Fitting a nanobody to a charged, helical surface

How can a binder bury nonpolar surface without stranding the charges around it? The site on our target, the osmoprotectant transporter activator from Noviherbaspirillum sp. UKPF54, is mostly helical and mixes hydrophobic side chains with acids, bases and histidines. Polar groups that lose their water need new partners.

Target sequence: MTMPATASNAVDAARALLKQIQENFPVFRENKPLAIGIDKQLLAQMPDVNKKTLRIALGLHTGSSRYLKSMEKAVSRFNLDGTPAGDVDDTHRTHAAETLRARFKKAAEQKKAQQEALKAERQHAEKLRQLAEKFSPRH

Starting nanobody: QVQLVESGGGLVQAGGSLRLSCAASGITLGDASMAWYRQDPGKQRALVARIFTSGSTNYDDSVKGRFTISRDNAKNTVHLQMNSLKPEDTAVYYCNALDEVWYRDYWGQGTQVTVSS

Co-folded model of the target and the binder:
């Protein structure tokens, strides 16, 4: 199975674009809840930006744990210029909380599995050591 | 122009099964979280089941082990398999799609599920 080169390049381009947006706009750096239609505001100021790349970049930002933590407790959304842009719906706050909980649960499960795998490796290595000692020559 | 079209509701006897379907159009499900909510008479909508873009699921405790949410990204559909139905499951069931990029969600019109004793 081969991965398309364009998919990898698209994510790299999106990360570069997101960094540029964060450098230029405090609402992004501060992880404030974003206005619906923030993409149109960005395109008005950055008209040469590829829309597909922008969609990916915004998804990386709004999917981040920092943004989700801000959304979980959010009351207002904000325009690109920092002015209020309406309210955050209760369902959106709840979704952010659910997403963070699921990530924490998954991370805890992965950490536990890693610790169990390391324990099993130590137990296996100790059994091999005991077998080697059992059959080693007297010295 | 996001549309969510629900189907599969109806009347069923207690202990029976129903399969709800929700066809989504105008949204790419790669970045969308899909959910089923239900609304009891005189109450607010309550989450029944969610399937995240990762494939992870979350269920209300009252339906765990009886209901299963699933998604077919190729067909832009989400399903709720409801087994061992109880009269308490009687409600209007709504499909919800949350666009995680904009934090804008969309709702179906709802489908009635009625479980008779």
């Amino acid at each position: 199975m081969t991965m398309p080169a364009t998919a990898s390049n698209a994510v790299d381009a999106a990360r570069a674009l997101l960094k540029q947006i964060q450098e230029n706009f405090p609402v992004f750096r501060e992880n404030k809840p974003l206005a619906i239609g923030i993409d149109k505001q960005l395109l008005a100021q950055m008209p040469d930006v590829n829309k597909k790349t922008l969609r990916i970049a915004l998804g990386l930002h709004t999917g981040s744990s920092r943004y989700l933590k801000s959304m979980e407790k959010a009351v207002s959304r904000f325009n690109l210029d920092g002015t209020p842009a309406g309210d955050v719906d209760d369902t959106h706050r709840t979704h952010a909380a659910e997403t963070l909980r699921a990530r924490f649960k998954k991370a805890a499960e992965q950490k536990k599995a890693q610790q169990e795998a390391l324990k099993a490796e130590r137990q296996h290595a100790e059994k091999l050591r005991q077998l080697a000692e059992k059959f080693s020559p007297r010295h | 122009q996001v549309q969510l079209v629900e189907s599969g509701g109806g009347l069923v006897q207690a202990g029976g099964s129903l399969r709800l379907s929700c066809a989504a159009s105008g949204i790419t499900l790669g970045d969308a979280s899909m959910a089923w909510y239900r609304q009891d008479p005189g109450k607010q909508r309550a989450l029944v089941a969610r399937i995240f873009t990762s494939g992870s699921t979350n269920y209300d405790d009252s339906v765990k082990g009886r209901f299963t949410i699933s998604r077919d990204n190729a067909k832009n559909t989400v399903h709720l398999q409801m087994n061992s139905l109880k009269p308490e499951d009687t409600a209007v069931y709504y499909c919800n799609a949350l666009d995680e990029v904009w934090y804008r969600d969309y709702w179906g019109q709802g489908t009635q599920v009625t479980v008779s004793s």

Numbering is sequential along each chain, not by an antibody scheme. All structures and outcomes here are computed, so every verdict comes from prediction and none from an assay. Each mutant is compared with the parent, the best design so far.

1. We begin with tyrosine 103 to arginine, in the binder's CDR3 loop. The tyrosine packs against target Met71, His92 and His95, with hydrogen bonds to His95 and, through backbone, to Arg77 and His92. The edit probably impairs binding. Arginine still bonds to His95 but shifts toward target Thr62, abandoning Met71 and His92. A flexible cation seems a poor substitute for the ring.

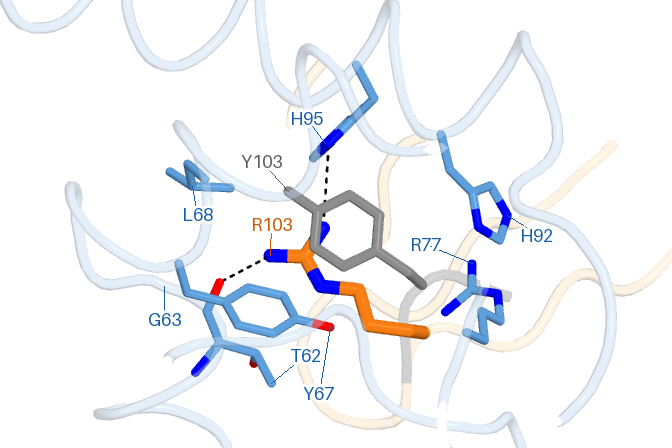
Tyrosine 103 to arginine near target Thr62, His92 and His95, with the old side chain gray, the new one orange and target residues blue. Throughout, dashed lines are the polar contacts of just the one model drawn; the text follows the consensus of the predictions, so the two can differ.

2. Aspartate 105 to tyrosine changes a CDR3 residue that hydrogen-bonds to target Thr91 and His92, close to the like charge of Asp89. Weaker binding is computed. The mutant cannot be placed reliably, so its contacts are unknown. Perhaps those bonds outweigh any relief from repulsion.

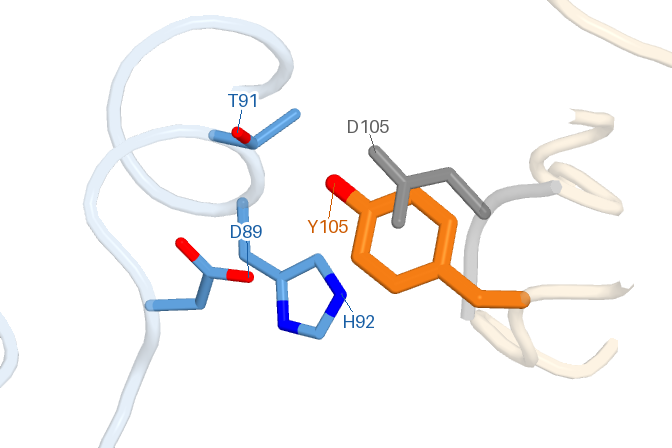
Aspartate 105 to tyrosine, with target Asp89, Thr91 and His92.

3. Tryptophan 102 to leucine replaces a CDR3 ring lying against target Asp39, Arg55 and Leu58. Once it is introduced, the modelled interaction strengthens. Leucine keeps only the Asp39 contact, while binder Arg104 gains a hydrogen bond to the backbone of target Ile36. Less bulk may let the loop settle better. This mutant becomes the parent.

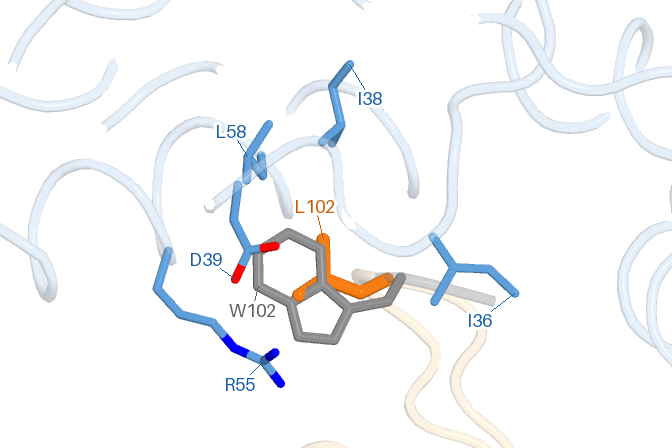
Tryptophan 102 to leucine, with target Ile36, Asp39, Arg55 and Leu58.

4. Serine 33 to glycine, in CDR1, alters a residue hydrogen-bonded to target His95. The predicted outcome is essentially no change in affinity. Glycine makes no lasting contact, suggesting that the bond contributes little. The parent stays.

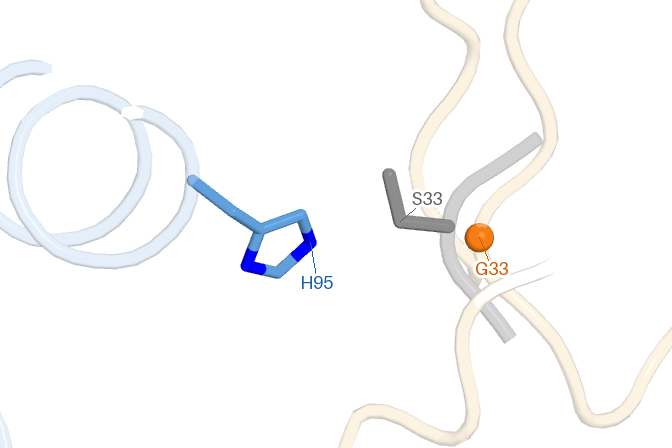
Serine 33 to glycine, with target His95.

5. Arginine 104 to lysine concerns the CDR3 residue that rests on target Ile36 and bonds to its backbone. Compared with the parent, the mutant shows a predicted gain in affinity. Lysine keeps the packing without the bond, so the contacts do not explain the gain. We carry it forward alongside Leu102.

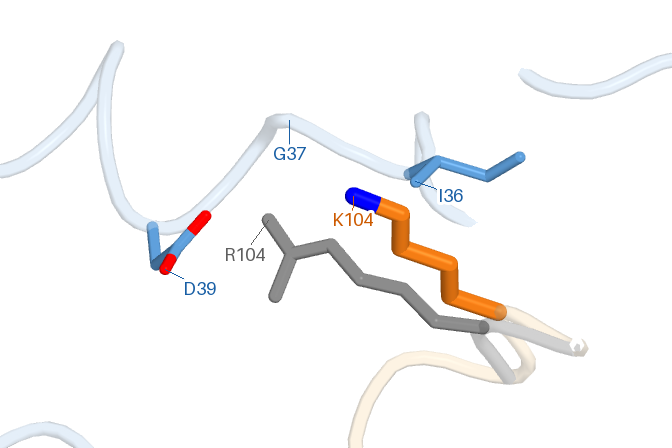
Arginine 104 to lysine, with target Ile36, Gly37 and Asp39.

6. Leucine 98 to tyrosine enlarges a CDR3 side chain that sits against target His95. This probably impairs binding severely. Tyrosine touches both His92 and His95, but binder Tyr103 loses its packing on target His92 and its backbone bond to Arg77. Binder Asn58 also releases target Glu98. The added ring may displace its neighbors.

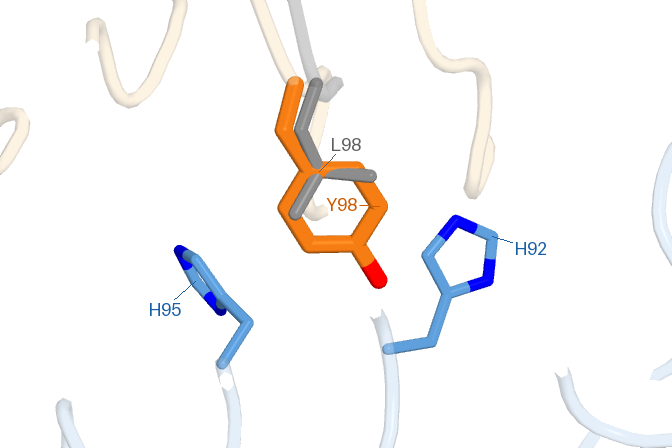
Leucine 98 to tyrosine, with target His92 and His95.

7. Next is tyrosine 103 to leucine, where the ring spans target Met71, His92 and His95 and the residue bonds to Arg77 and His95. The computation gives much weaker binding. Leucine touches only target Tyr67, and binder Ser33 and Arg50 lose contacts too. Hydrophobicity alone appears insufficient here.

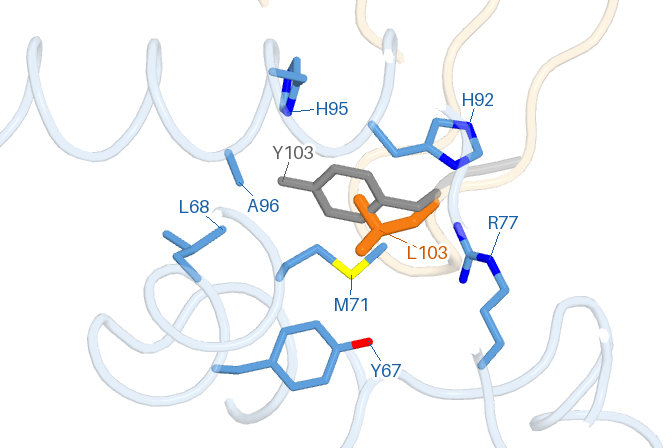
Tyrosine 103 to leucine, with target Tyr67, Met71, His92 and His95.

8. Tyrosine 103 to methionine puts a flexible chain against the same target methionine and histidines. With this edit, the modelled interaction weakens. The new residue retains Met71 and His92 but loses His95 and the hydrogen bonds. That partial imitation may explain why it costs less than leucine.

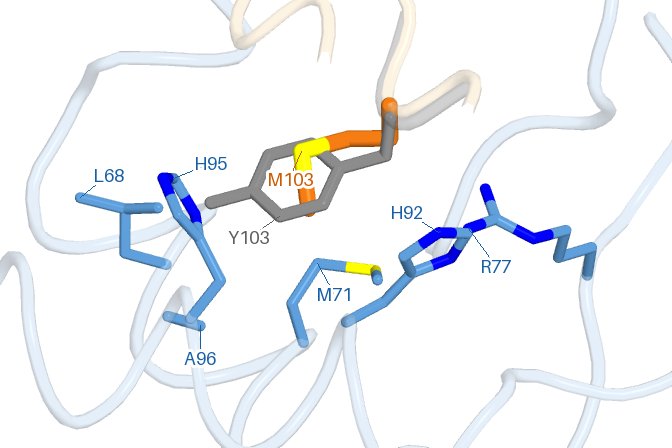
Tyrosine 103 to methionine, with target Met71, His92 and His95.

9. Leucine 102 to proline changes the binder residue resting on target Asp39. The prediction is a large loss of affinity. No trustworthy binding arrangement emerges. Proline restricts the backbone and lacks an amide hydrogen, so it may distort CDR3.

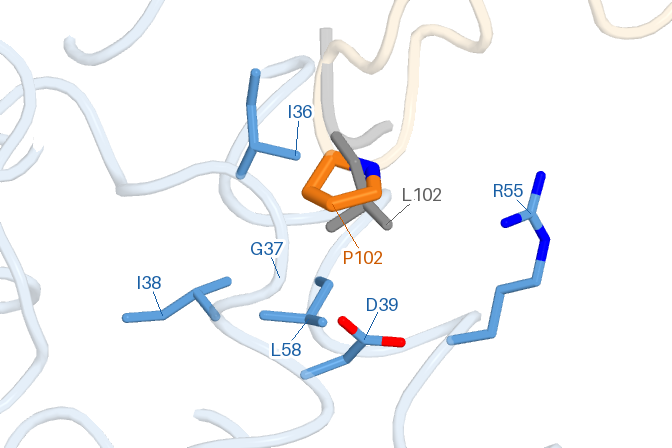
Leucine 102 to proline, with target Asp39, Arg55 and Leu58.

10. Lysine 104 to tryptophan exchanges the side chain lying on target Ile36 for a broad, neutral one. Relative to the parent, the mutant is expected to lose affinity. Tryptophan still meets Ile36, as arginine and lysine do, so this contact cannot account for their ranking.

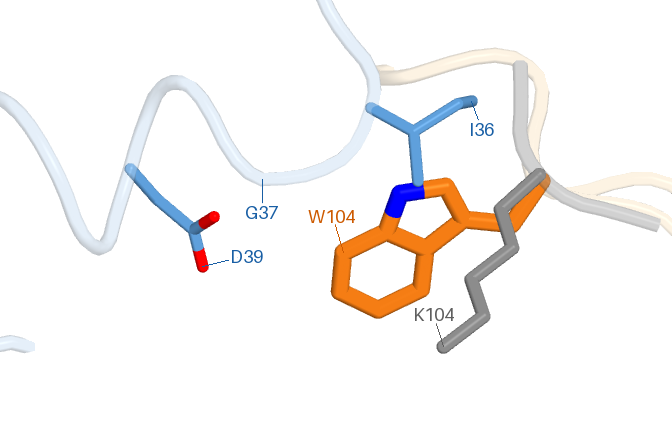
Lysine 104 to tryptophan, with target Ile36, Gly37 and Asp39.

11. Glutamate 100 to serine shortens and neutralizes a CDR3 residue packed against target His95. It probably improves binding. Serine only grazes target Thr62 and His95, but the interface rearranges. Binder Asp31 forms a salt bridge with target Arg55, binder Phe52 reaches target Thr94, and binder Ser54 bonds to target Glu98. Binder Ser33, Tyr37 and Arg50 each give up a contact. Removing the glutamate may permit a better seating, and this is our new parent.

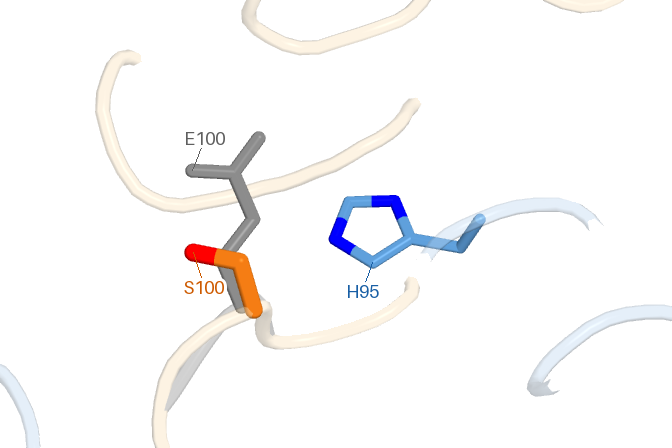
Glutamate 100 to serine, with target His95.

12. Serine 54 to glycine, in CDR2, removes the hydroxyl from a residue bonded to target Glu98. Far weaker binding is computed. Glycine has no stable partner, and binder Ser56 also lets go of Glu98. The new contacts of binder Asp31 and Phe52 vanish, while those of Ser33, Tyr37 and Arg50 return. Ser54 thus seems to hold the rearranged seating in place.

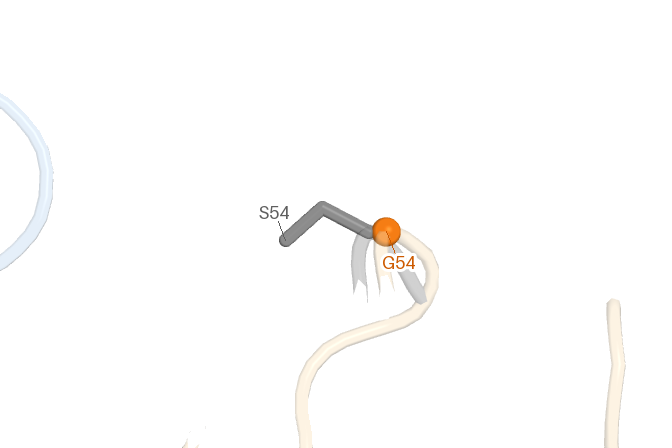
Serine 54 to glycine, with the old binder laid onto the new pose and no target residue near enough to draw.

13. We revisit tyrosine 103 to arginine in the present parent, where the ring still covers target Met71, His92 and His95. Once arginine is in place, the predicted interaction weakens sharply. This time its position on the target is uncertain. The interface may now depend even more on the ring.

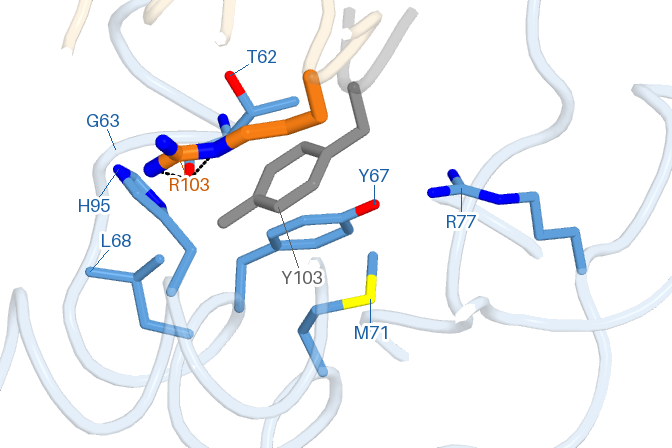
Tyrosine 103 to arginine, with target Thr62, Met71 and His95.

14. Leucine 98 to alanine trims a side chain that now touches both target His92 and His95. A large drop in affinity is predicted. Alanine makes no persistent contact, binder Asp31 loses target Arg55, and binder Asp105 loses its bond to His92. A methyl group is presumably too small to fill the space.

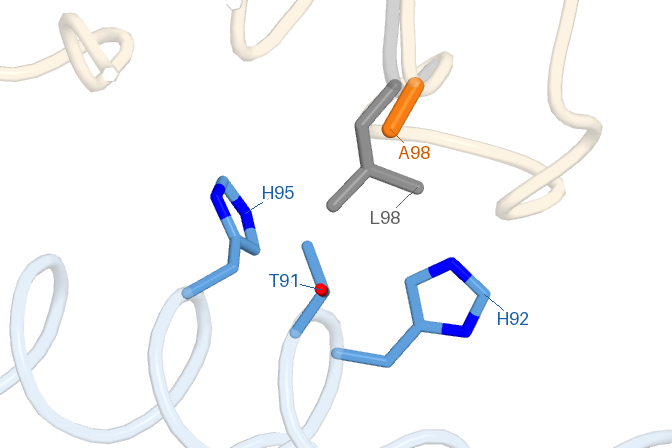
Leucine 98 to alanine, with target Thr91, His92 and His95.

15. Leucine 98 to isoleucine keeps the volume against those two histidines but moves the branch point. Compared with the parent, this mutant has far lower predicted affinity. Isoleucine touches only His95. Binder Tyr103 and Asp105 gain contacts with target His92, but CDR2 loses its packing on target Thr94 and both serine bonds to Glu98. Shape apparently matters as well as size.

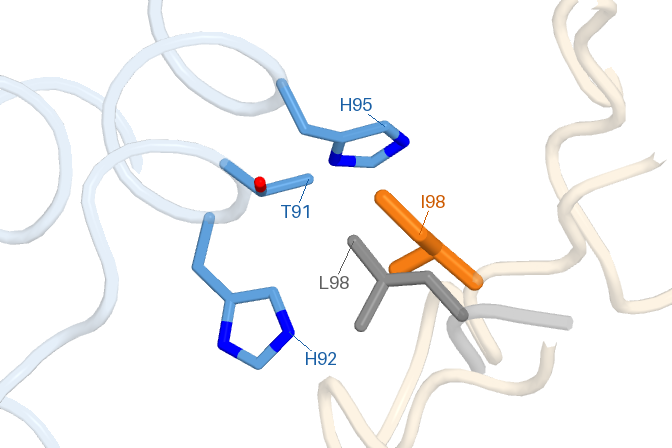
Leucine 98 to isoleucine, with target Thr91, His92 and His95.

16. Leucine 98 to phenylalanine offers the same histidines an aromatic ring without a hydroxyl. It probably impairs binding greatly. Phenylalanine touches both, but binder Tyr103 comes off target His95 as binder Arg50 moves onto it. As with tyrosine at this position, crowding of Tyr103 is a plausible cause.

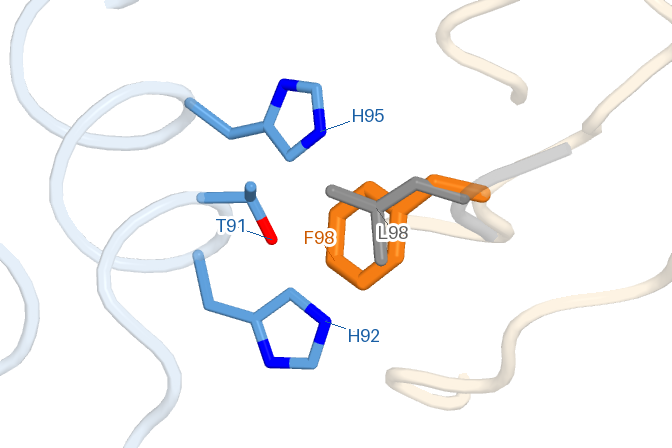
Leucine 98 to phenylalanine, with target Thr91, His92 and His95.

The best design carries tryptophan 102 to leucine, arginine 104 to lysine and glutamate 100 to serine. It is predicted to bind far better than the starting nanobody, with a confidently modelled interface.

Final nanobody: QVQLVESGGGLVQAGGSLRLSCAASGITLGDASMAWYRQDPGKQRALVARIFTSGSTNYDDSVKGRFTISRDNAKNTVHLQMNSLKPEDTAVYYCNALDSVLYKDYWGQGTQVTVSS

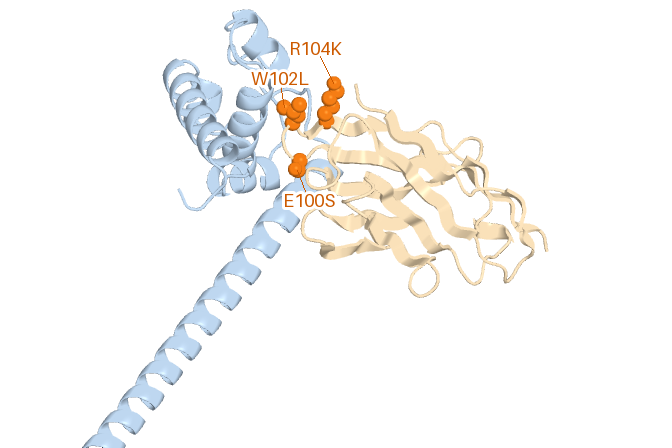
The final complex, with the target pale blue, the binder pale orange and side chains that differ from the start as orange spheres.

What does this target want? The predictions favor close-fitting cover for its His92 and His95, supplied by leucine at binder position 98 and tyrosine at 103, which also reaches target Met71. They favor a hydroxyl at binder position 54 for target Glu98, a small neutral serine at 100, leucine at 102 against target Asp39, lysine at 104 against target Ile36, and aspartate over tyrosine at 105. Binder Asp31 and Asp99 pair with target Arg55, and binder Phe52 and Val101 add packing, though these positions remain untested.

The predictions disfavor smaller, beta-branched or aromatic residues at binder position 98, loss of the ring at 103, glycine at 54, proline at 102, and tryptophan at 102 or 104. They favor a side chain that fits with its neighbors over one that merely touches more of the target.